Scientist: The target is 4-carboxymuconolactone decarboxylase from Mycobacteriales.

Target sequence: MSDDSRFGDAVQAGLRVRREVMGDEFVDRALARTEGTASQVMQEFVTEHAWDAVWNRPGLDRRSRSLVNLGMLIALRAHGELRGHVRGALRNGLTREEIVEVVVQATAYCGAPAGLSAMTVVQEVFDETD

Starting minibinder: FELTPEEVRRWGATLVSVARTVDPEAAARMMEVLGGELVAQEPEAFQKAFGISEEEVERVKRFSPEELLAFFERNAQ

Structure prediction before any mutation:
Amino acid sequence: MSDDSRFGDAVQAGLRVRREVMGDEFVDRALARTEGTASQVMQEFVTEHAWDAVWNRPGLDRRSRSLVNLGMLIALRAHGELRGHVRGALRNGLTREEIVEVVVQATAYCGAPAGLSAMTVVQEVFDETD
Amino acid sequence: FELTPEEVRRWGATLVSVARTVDPEAAARMMEVLGGELVAQEPEAFQKAFGISEEEVERVKRFSPEELLAFFERNAQ
Repeated sequence: MSDDSRFGDAVQAGLRVRREVMGDEFVDRALARTEGTASQVMQEFVTEHAWDAVWNRPGLDRRSRSLVNLGMLIALRAHGELRGHVRGALRNGLTREEIVEVVVQATAYCGAPAGLSAMTVVQEVFDETD
Repeated sequence: FELTPEEVRRWGATLVSVARTVDPEAAARMMEVLGGELVAQEPEAFQKAFGISEEEVERVKRFSPEELLAFFERNAQ
């Protein structure tokens, strides 16, 4: 695990949440990929403003927030982010059946292309654990 | 929404793969919505993907989710 103490307090708080939701390896890879680049500032911004400021709020539990994120990422066709959050959903105790149901719901609201293409991402993640 | 025959086969295979990893009720619900949309939205590409006639596609459109899953299991690779 990398040394998070090098970051300010709000970023450290966001990293704790992000590691709990997404796993240490995911976070270490994301930090290493952006360290020393122009993208580092954006990585720290997202960590503070999404992971600390939103994910840490008591109004929805982490499981529910993961479900909301999956739906949004399917609608946006943001497949790289979707892949990470499907892995995170399984880590947070969502079942494969529940993830498939999110895609079913998204198909009804966002159209068949969004749902079918998202299922490709879902299948790839499920194959990782088979 | 325009799919090539290759894309139809690939998505059919994707649905089969996911169906094998979830319980049968979830597989049926998935097939009802996503499988149904695949055959309904792109019937010409579906005909070419599986080498079936227009009449055969019309029969496939009326399949139960279980029949549709079996169809993809036999035909998508």

All structures and binding outcomes here come from computation, not experiment.

In the binder, T14 touches target M119 and Q123, and V22 touches target R96 and E97. Does T14R+V22F strengthen predicted binding over the start?

Colleague: No, predicted binding weakens sharply, and no reliable pose emerges. Either larger side chain could be crowding the interface.

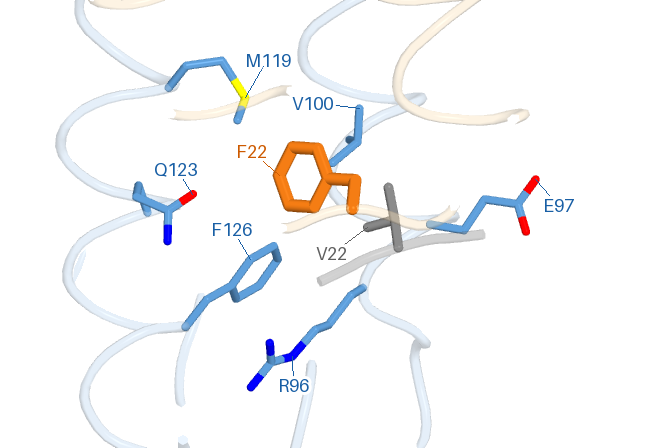
V22F near target R96, E97 and F126, with the old side chain gray, the new one orange and target residues blue. Dashes in these pictures mark polar contacts in a single prediction; the text counts only contacts that most of the models share.

Scientist: Binder T21, in helix 1, rests against target R96. Might T21Q be expected to bind more poorly?

Colleague: No, it should bind better, and it becomes the current lead. Q21 meets target F126 and hydrogen-bonds to D127, probably thanks to glutamine's longer reach.

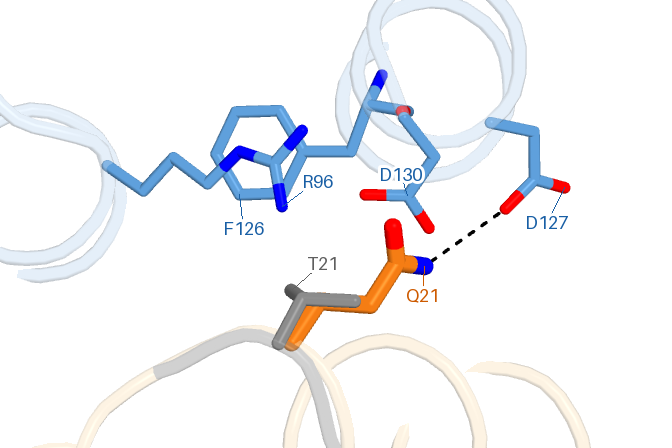
T21Q beside target R96, F126, D127 and D130.

Scientist: In binder helix 2, A26 touches target E97, and R29 forms a salt bridge with target E101. Is A26T+R29N predicted to bind more tightly or more loosely than the current lead?

Colleague: More tightly, so both mutations carry forward. T26 adds contact with target V100, while N29 hydrogen-bonds to E101. Fuller packing may help, but neither mutation is assessed alone.

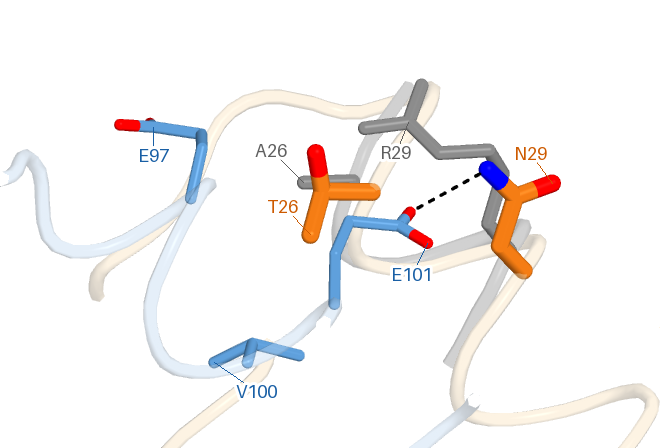
A26T+R29N beside target E97, V100 and E101.

Scientist: Binder F1 lies against target A112 and P113, and binder L15 against target L116. Is it true that F1Y+L15M has poorer predicted binding?

Colleague: Yes, it does. Y1 keeps P113 but loses A112, while M15 still meets L116. The lost packing may matter, though either mutation could be responsible.

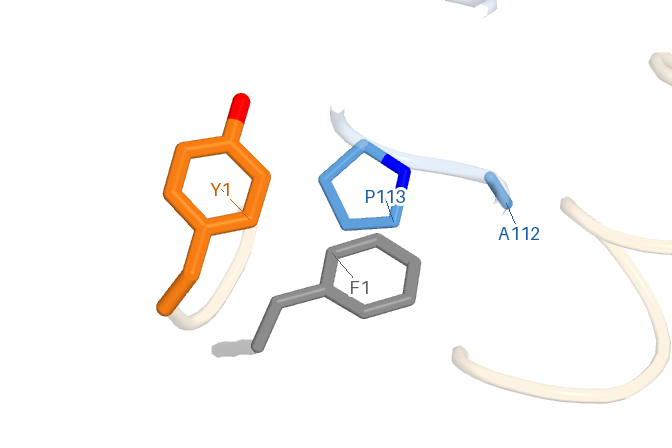
F1Y beside target A112 and P113.

Scientist: Binder loop residue D23 touches target E97 and hydrogen-bonds to it through the backbone. Binder V33 sits against target V104 and T107. Does D23G+V33F bring stronger predicted binding?

Colleague: No, modelled binding is far weaker. G23 keeps the backbone bond, but F33 loses T107. Binder T14 and S17 lose hydrogen bonds to target Q123, and binder L34 leaves target M119. A looser loop or the bulky ring may shift both helices.

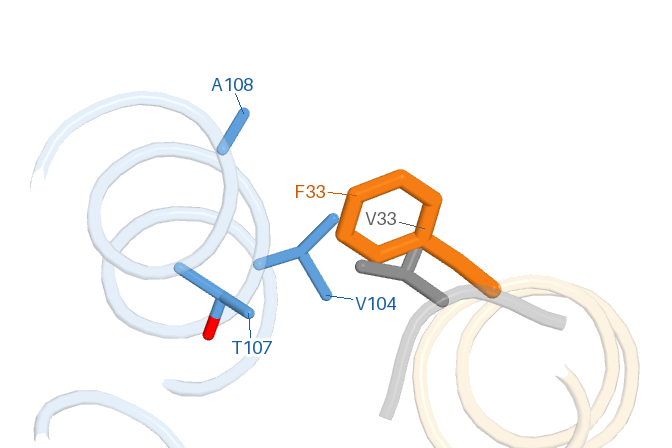
V33F beside target V104, T107 and A108.

Scientist: Binder L38, in helix 2, only grazes target L116. Might L38M be expected to bind more poorly?

Colleague: No, predicted binding is similar, and the current lead stays. M38 rests against L116, but more contact here apparently adds little.

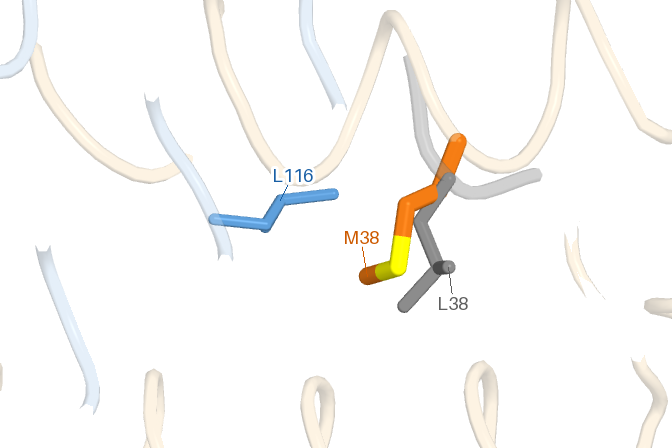
L38M beside target L116.

Scientist: Binder D23 puts a negative charge near negative target E97. Does the D23P model bind more tightly or more loosely?

Colleague: More loosely. Proline, which has no amide hydrogen, touches E97 without the backbone bond. Binder T26 gains a hydrogen bond to E97, but binder V22 loses contact with it, suggesting an altered loop.

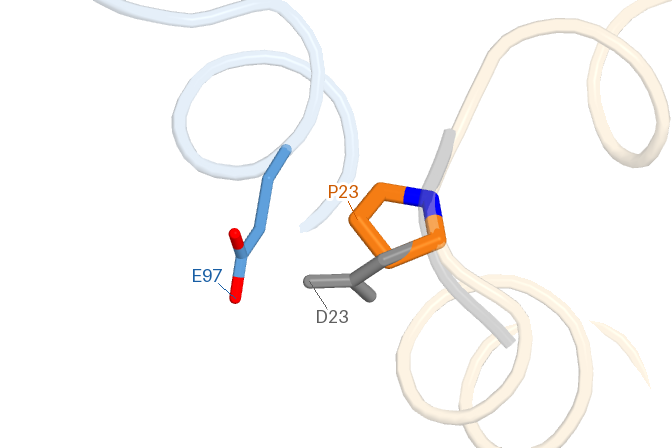
D23P beside target E97.

Scientist: In the current lead, Q21 hydrogen-bonds to target R96 and D127 and touches F126, while binder T26 meets target E97 and V100. Is it true that Q21W+T26R is predicted to bind more poorly?

Colleague: Yes, far more poorly. The binder cannot be placed with confidence, so crowding by these large side chains is only a guess.

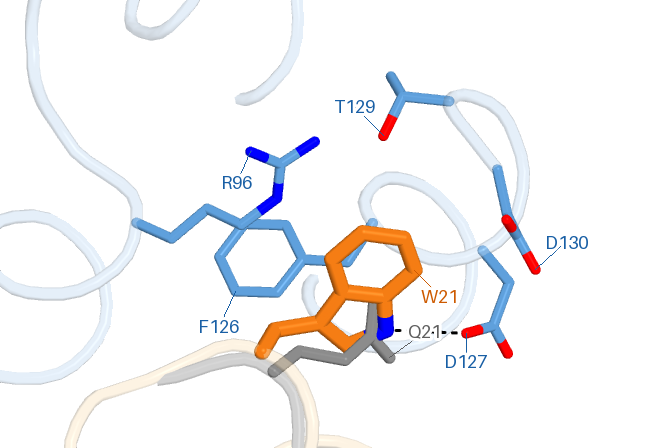
Q21W near target R96, F126 and D127.

Scientist: D23S puts a small, neutral side chain at the binder's contact with target E97. Does it strengthen predicted binding?

Colleague: No, computed binding weakens, although the backbone bond survives. The contacts don't explain this; aspartate may help shape the turn into helix 2.

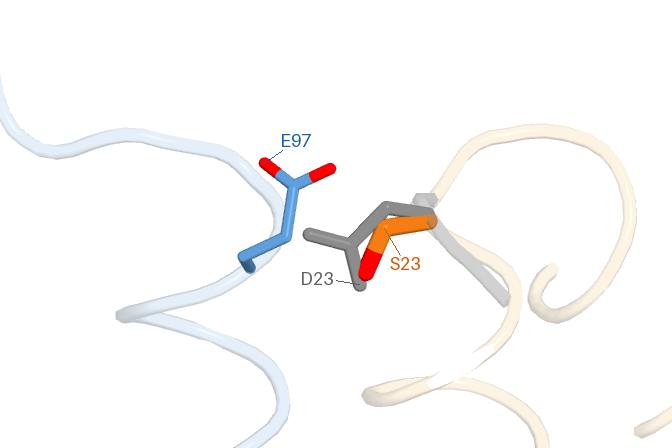
D23S beside target E97.

Scientist: Binder T26 contacts target E97 and V100, and binder L38 skims target L116. Might T26S+L38F be expected to bind more poorly?

Colleague: Yes, poorer binding is expected. F38 meets L116, but S26 loses V100. Hydrogen bonds from binder T14 and S17 to target Q123, and binder N29 to target E101, also vanish. Threonine's methyl group may matter, or the new ring may disturb the fit.

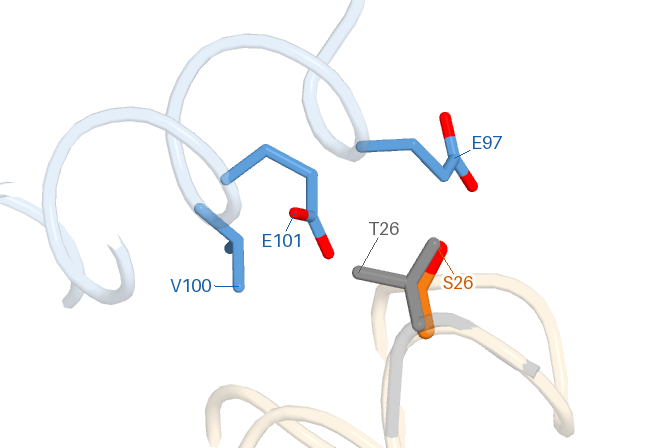
T26S beside target E97, V100 and E101.

Scientist: In binder helix 2, M30 touches target V100 and M119, and L34 touches target V104, T107, L116 and M119. Is predicted binding tighter or looser with M30I+L34V?

Colleague: Looser. I30 keeps its partners, but V34 loses M119, which binder L15 now touches. Shorter, beta-branched side chains probably fill this hydrophobic patch less well, though their separate effects are unknown.

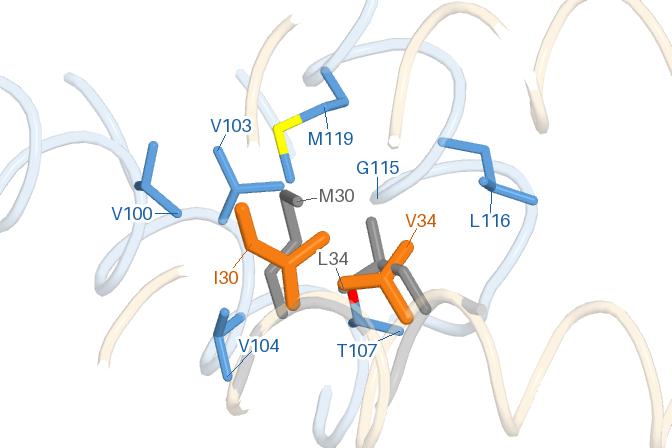
M30I+L34V among target V100, V104, T107, L116 and M119.

Scientist: Binder Q21 hydrogen-bonds to target R96 and D127. Is it true that Q21E should bind more poorly?

Colleague: Yes, that is the prediction. E21 still touches target F126 and forms a salt bridge with R96, but lies near target D127 and D130. Their repulsion likely outweighs that attraction, whereas a neutral amide suits either charge.

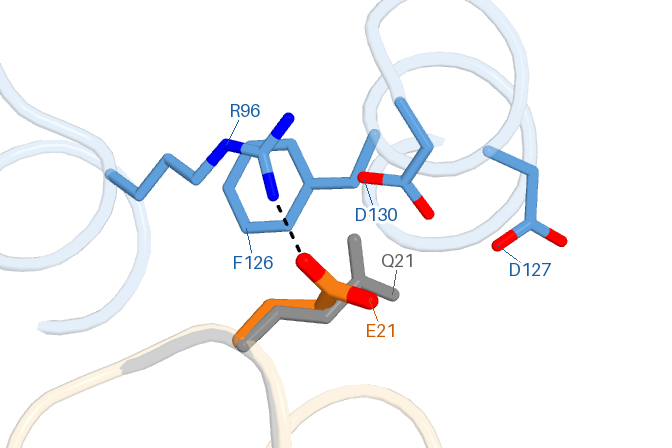
Q21E beside target R96, F126, D127 and D130.

Scientist: Binder V22 contacts target R96 and E97, and binder V33 contacts target V104 and T107. Does V22Y+V33D bring stronger modelled binding?

Colleague: No, it falls steeply, leaving no dependable pose. A ring may not fit the loop site, and burying aspartate against V104 could also be costly.

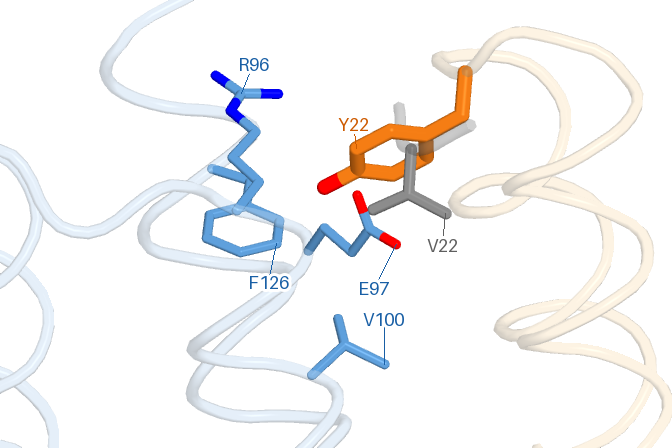
V22Y near target R96, E97, V100 and F126.

Scientist: Might V22H alone, at that same contact with target R96 and E97, be expected to bind more poorly?

Colleague: Yes, much poorer binding is expected, again without a credible pose. Every variant with a ring here fares badly, suggesting room for only a compact side chain.

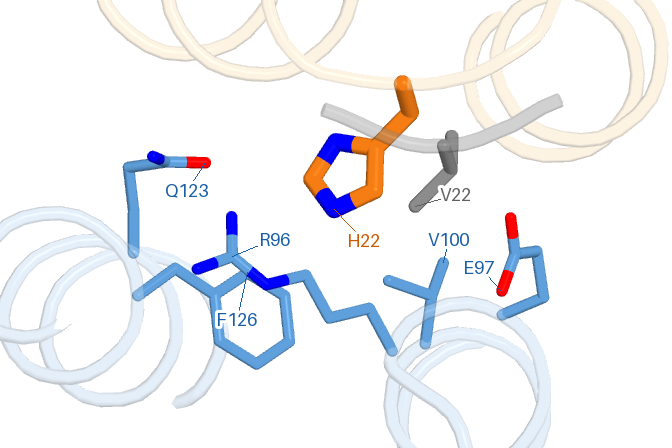
V22H near target R96, E97, V100 and F126.

Scientist: D23W puts a large aromatic where the binder's aspartate meets target E97. Is predicted binding tighter or looser?

Colleague: Looser, though W23 retains the packing and backbone bond. That again hints at a structural role for aspartate.

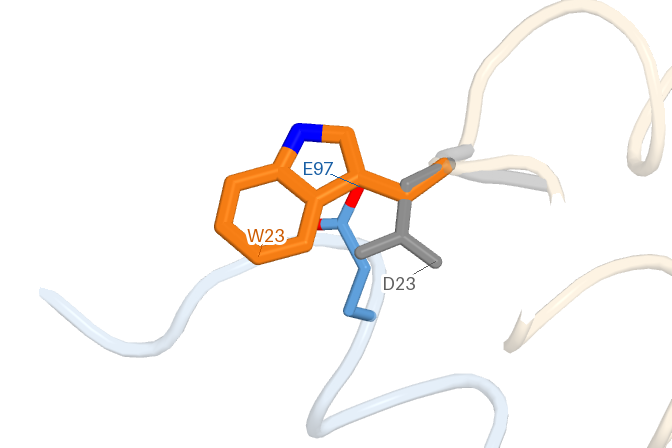
D23W beside target E97.

Scientist: Binder W11, in helix 1, lies against target L116 and S117. Is it true that W11Y is predicted to bind more poorly?

Colleague: No, it is predicted to bind more strongly and becomes the current lead. Y11 keeps the same partners, while binder L15 loses L116. The smaller ring may settle better, but the contacts give no clear reason.

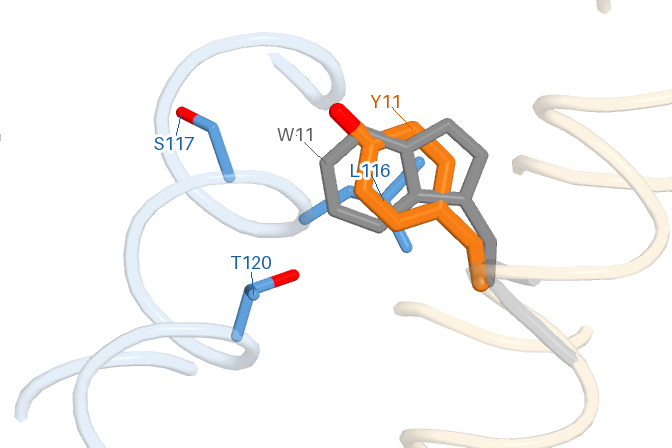
W11Y beside target L116, S117 and T120.

Scientist: F1, at the binder's tip, now has no consistent target contact. Does F1S strengthen predicted binding?

Colleague: No, it roughly matches the current lead, which stays. S1 finds no stable partner either, so this position probably contributes little.

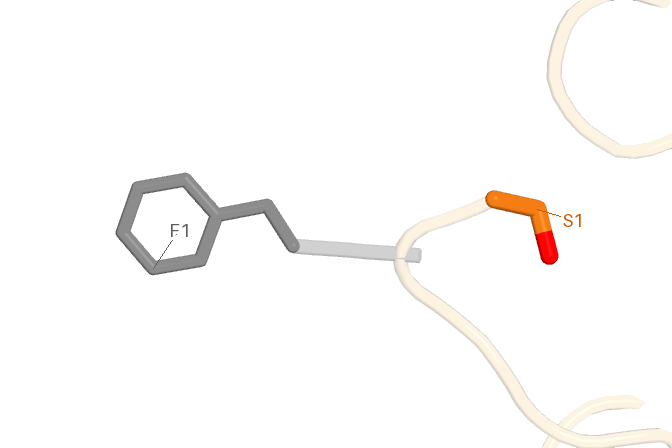
F1S, with the old binder laid onto the new pose and no target residue close enough to draw.

Scientist: Binder L38 still just brushes target L116. Might L38V be expected to bind more poorly?

Colleague: No, predicted binding is similar, so L38 stays. V38 contacts L116, binder F1 reaches target A112, and binder Y11 and T14 reach target T120. However, Y11 leaves target S117, and binder S17 loses its hydrogen bond to target Q123. Gains and losses may cancel.

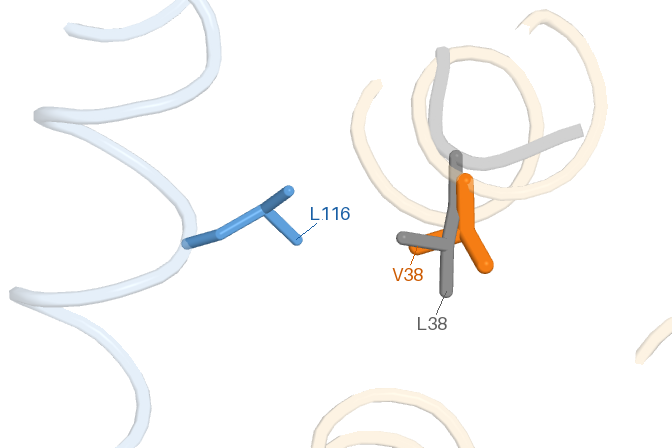
L38V beside target L116.

Scientist: Which variant ranks best overall?

Colleague: The one carrying W11Y+T21Q+A26T+R29N. It is predicted to bind far better than the start, with a confidently modelled interface.

Its sequence: FELTPEEVRRYGATLVSVARQVDPETAANMMEVLGGELVAQEPEAFQKAFGISEEEVERVKRFSPEELLAFFERNAQ

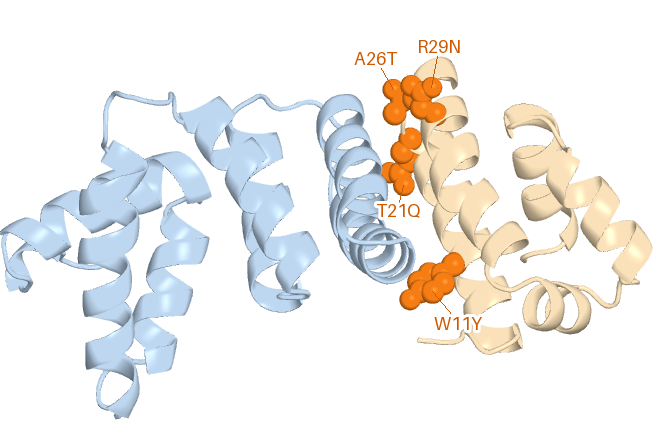
The final complex, with the target pale blue, the binder pale orange and side chains that differ from the start as orange spheres.

Scientist: What does this target want from a binder?

Colleague: The predictions favor a hydrophobic center, with binder V18, M30, V33 and L34 covering target V100, V104, T107, L116 and M119. They also prefer tyrosine to tryptophan at binder position 11, against target L116 and S117.

Around that center, they favor neutral polar side chains on the binder: T14 and S17 for target Q123, Q21 between target R96 and D127, and T26 together with N29 along target E97, V100 and E101. The binder's loop does best with compact V22 and with D23, despite the nearby like charge. Binder positions 1 and 38 appear more tolerant.

They disfavor rings at binder position 22, negative charge at 21 and replacing D23. Judging only from paired mutations, they also caution against large residues at 14, 21 and 26, bulk or charge at 33, and beta-branching at 30 and 34.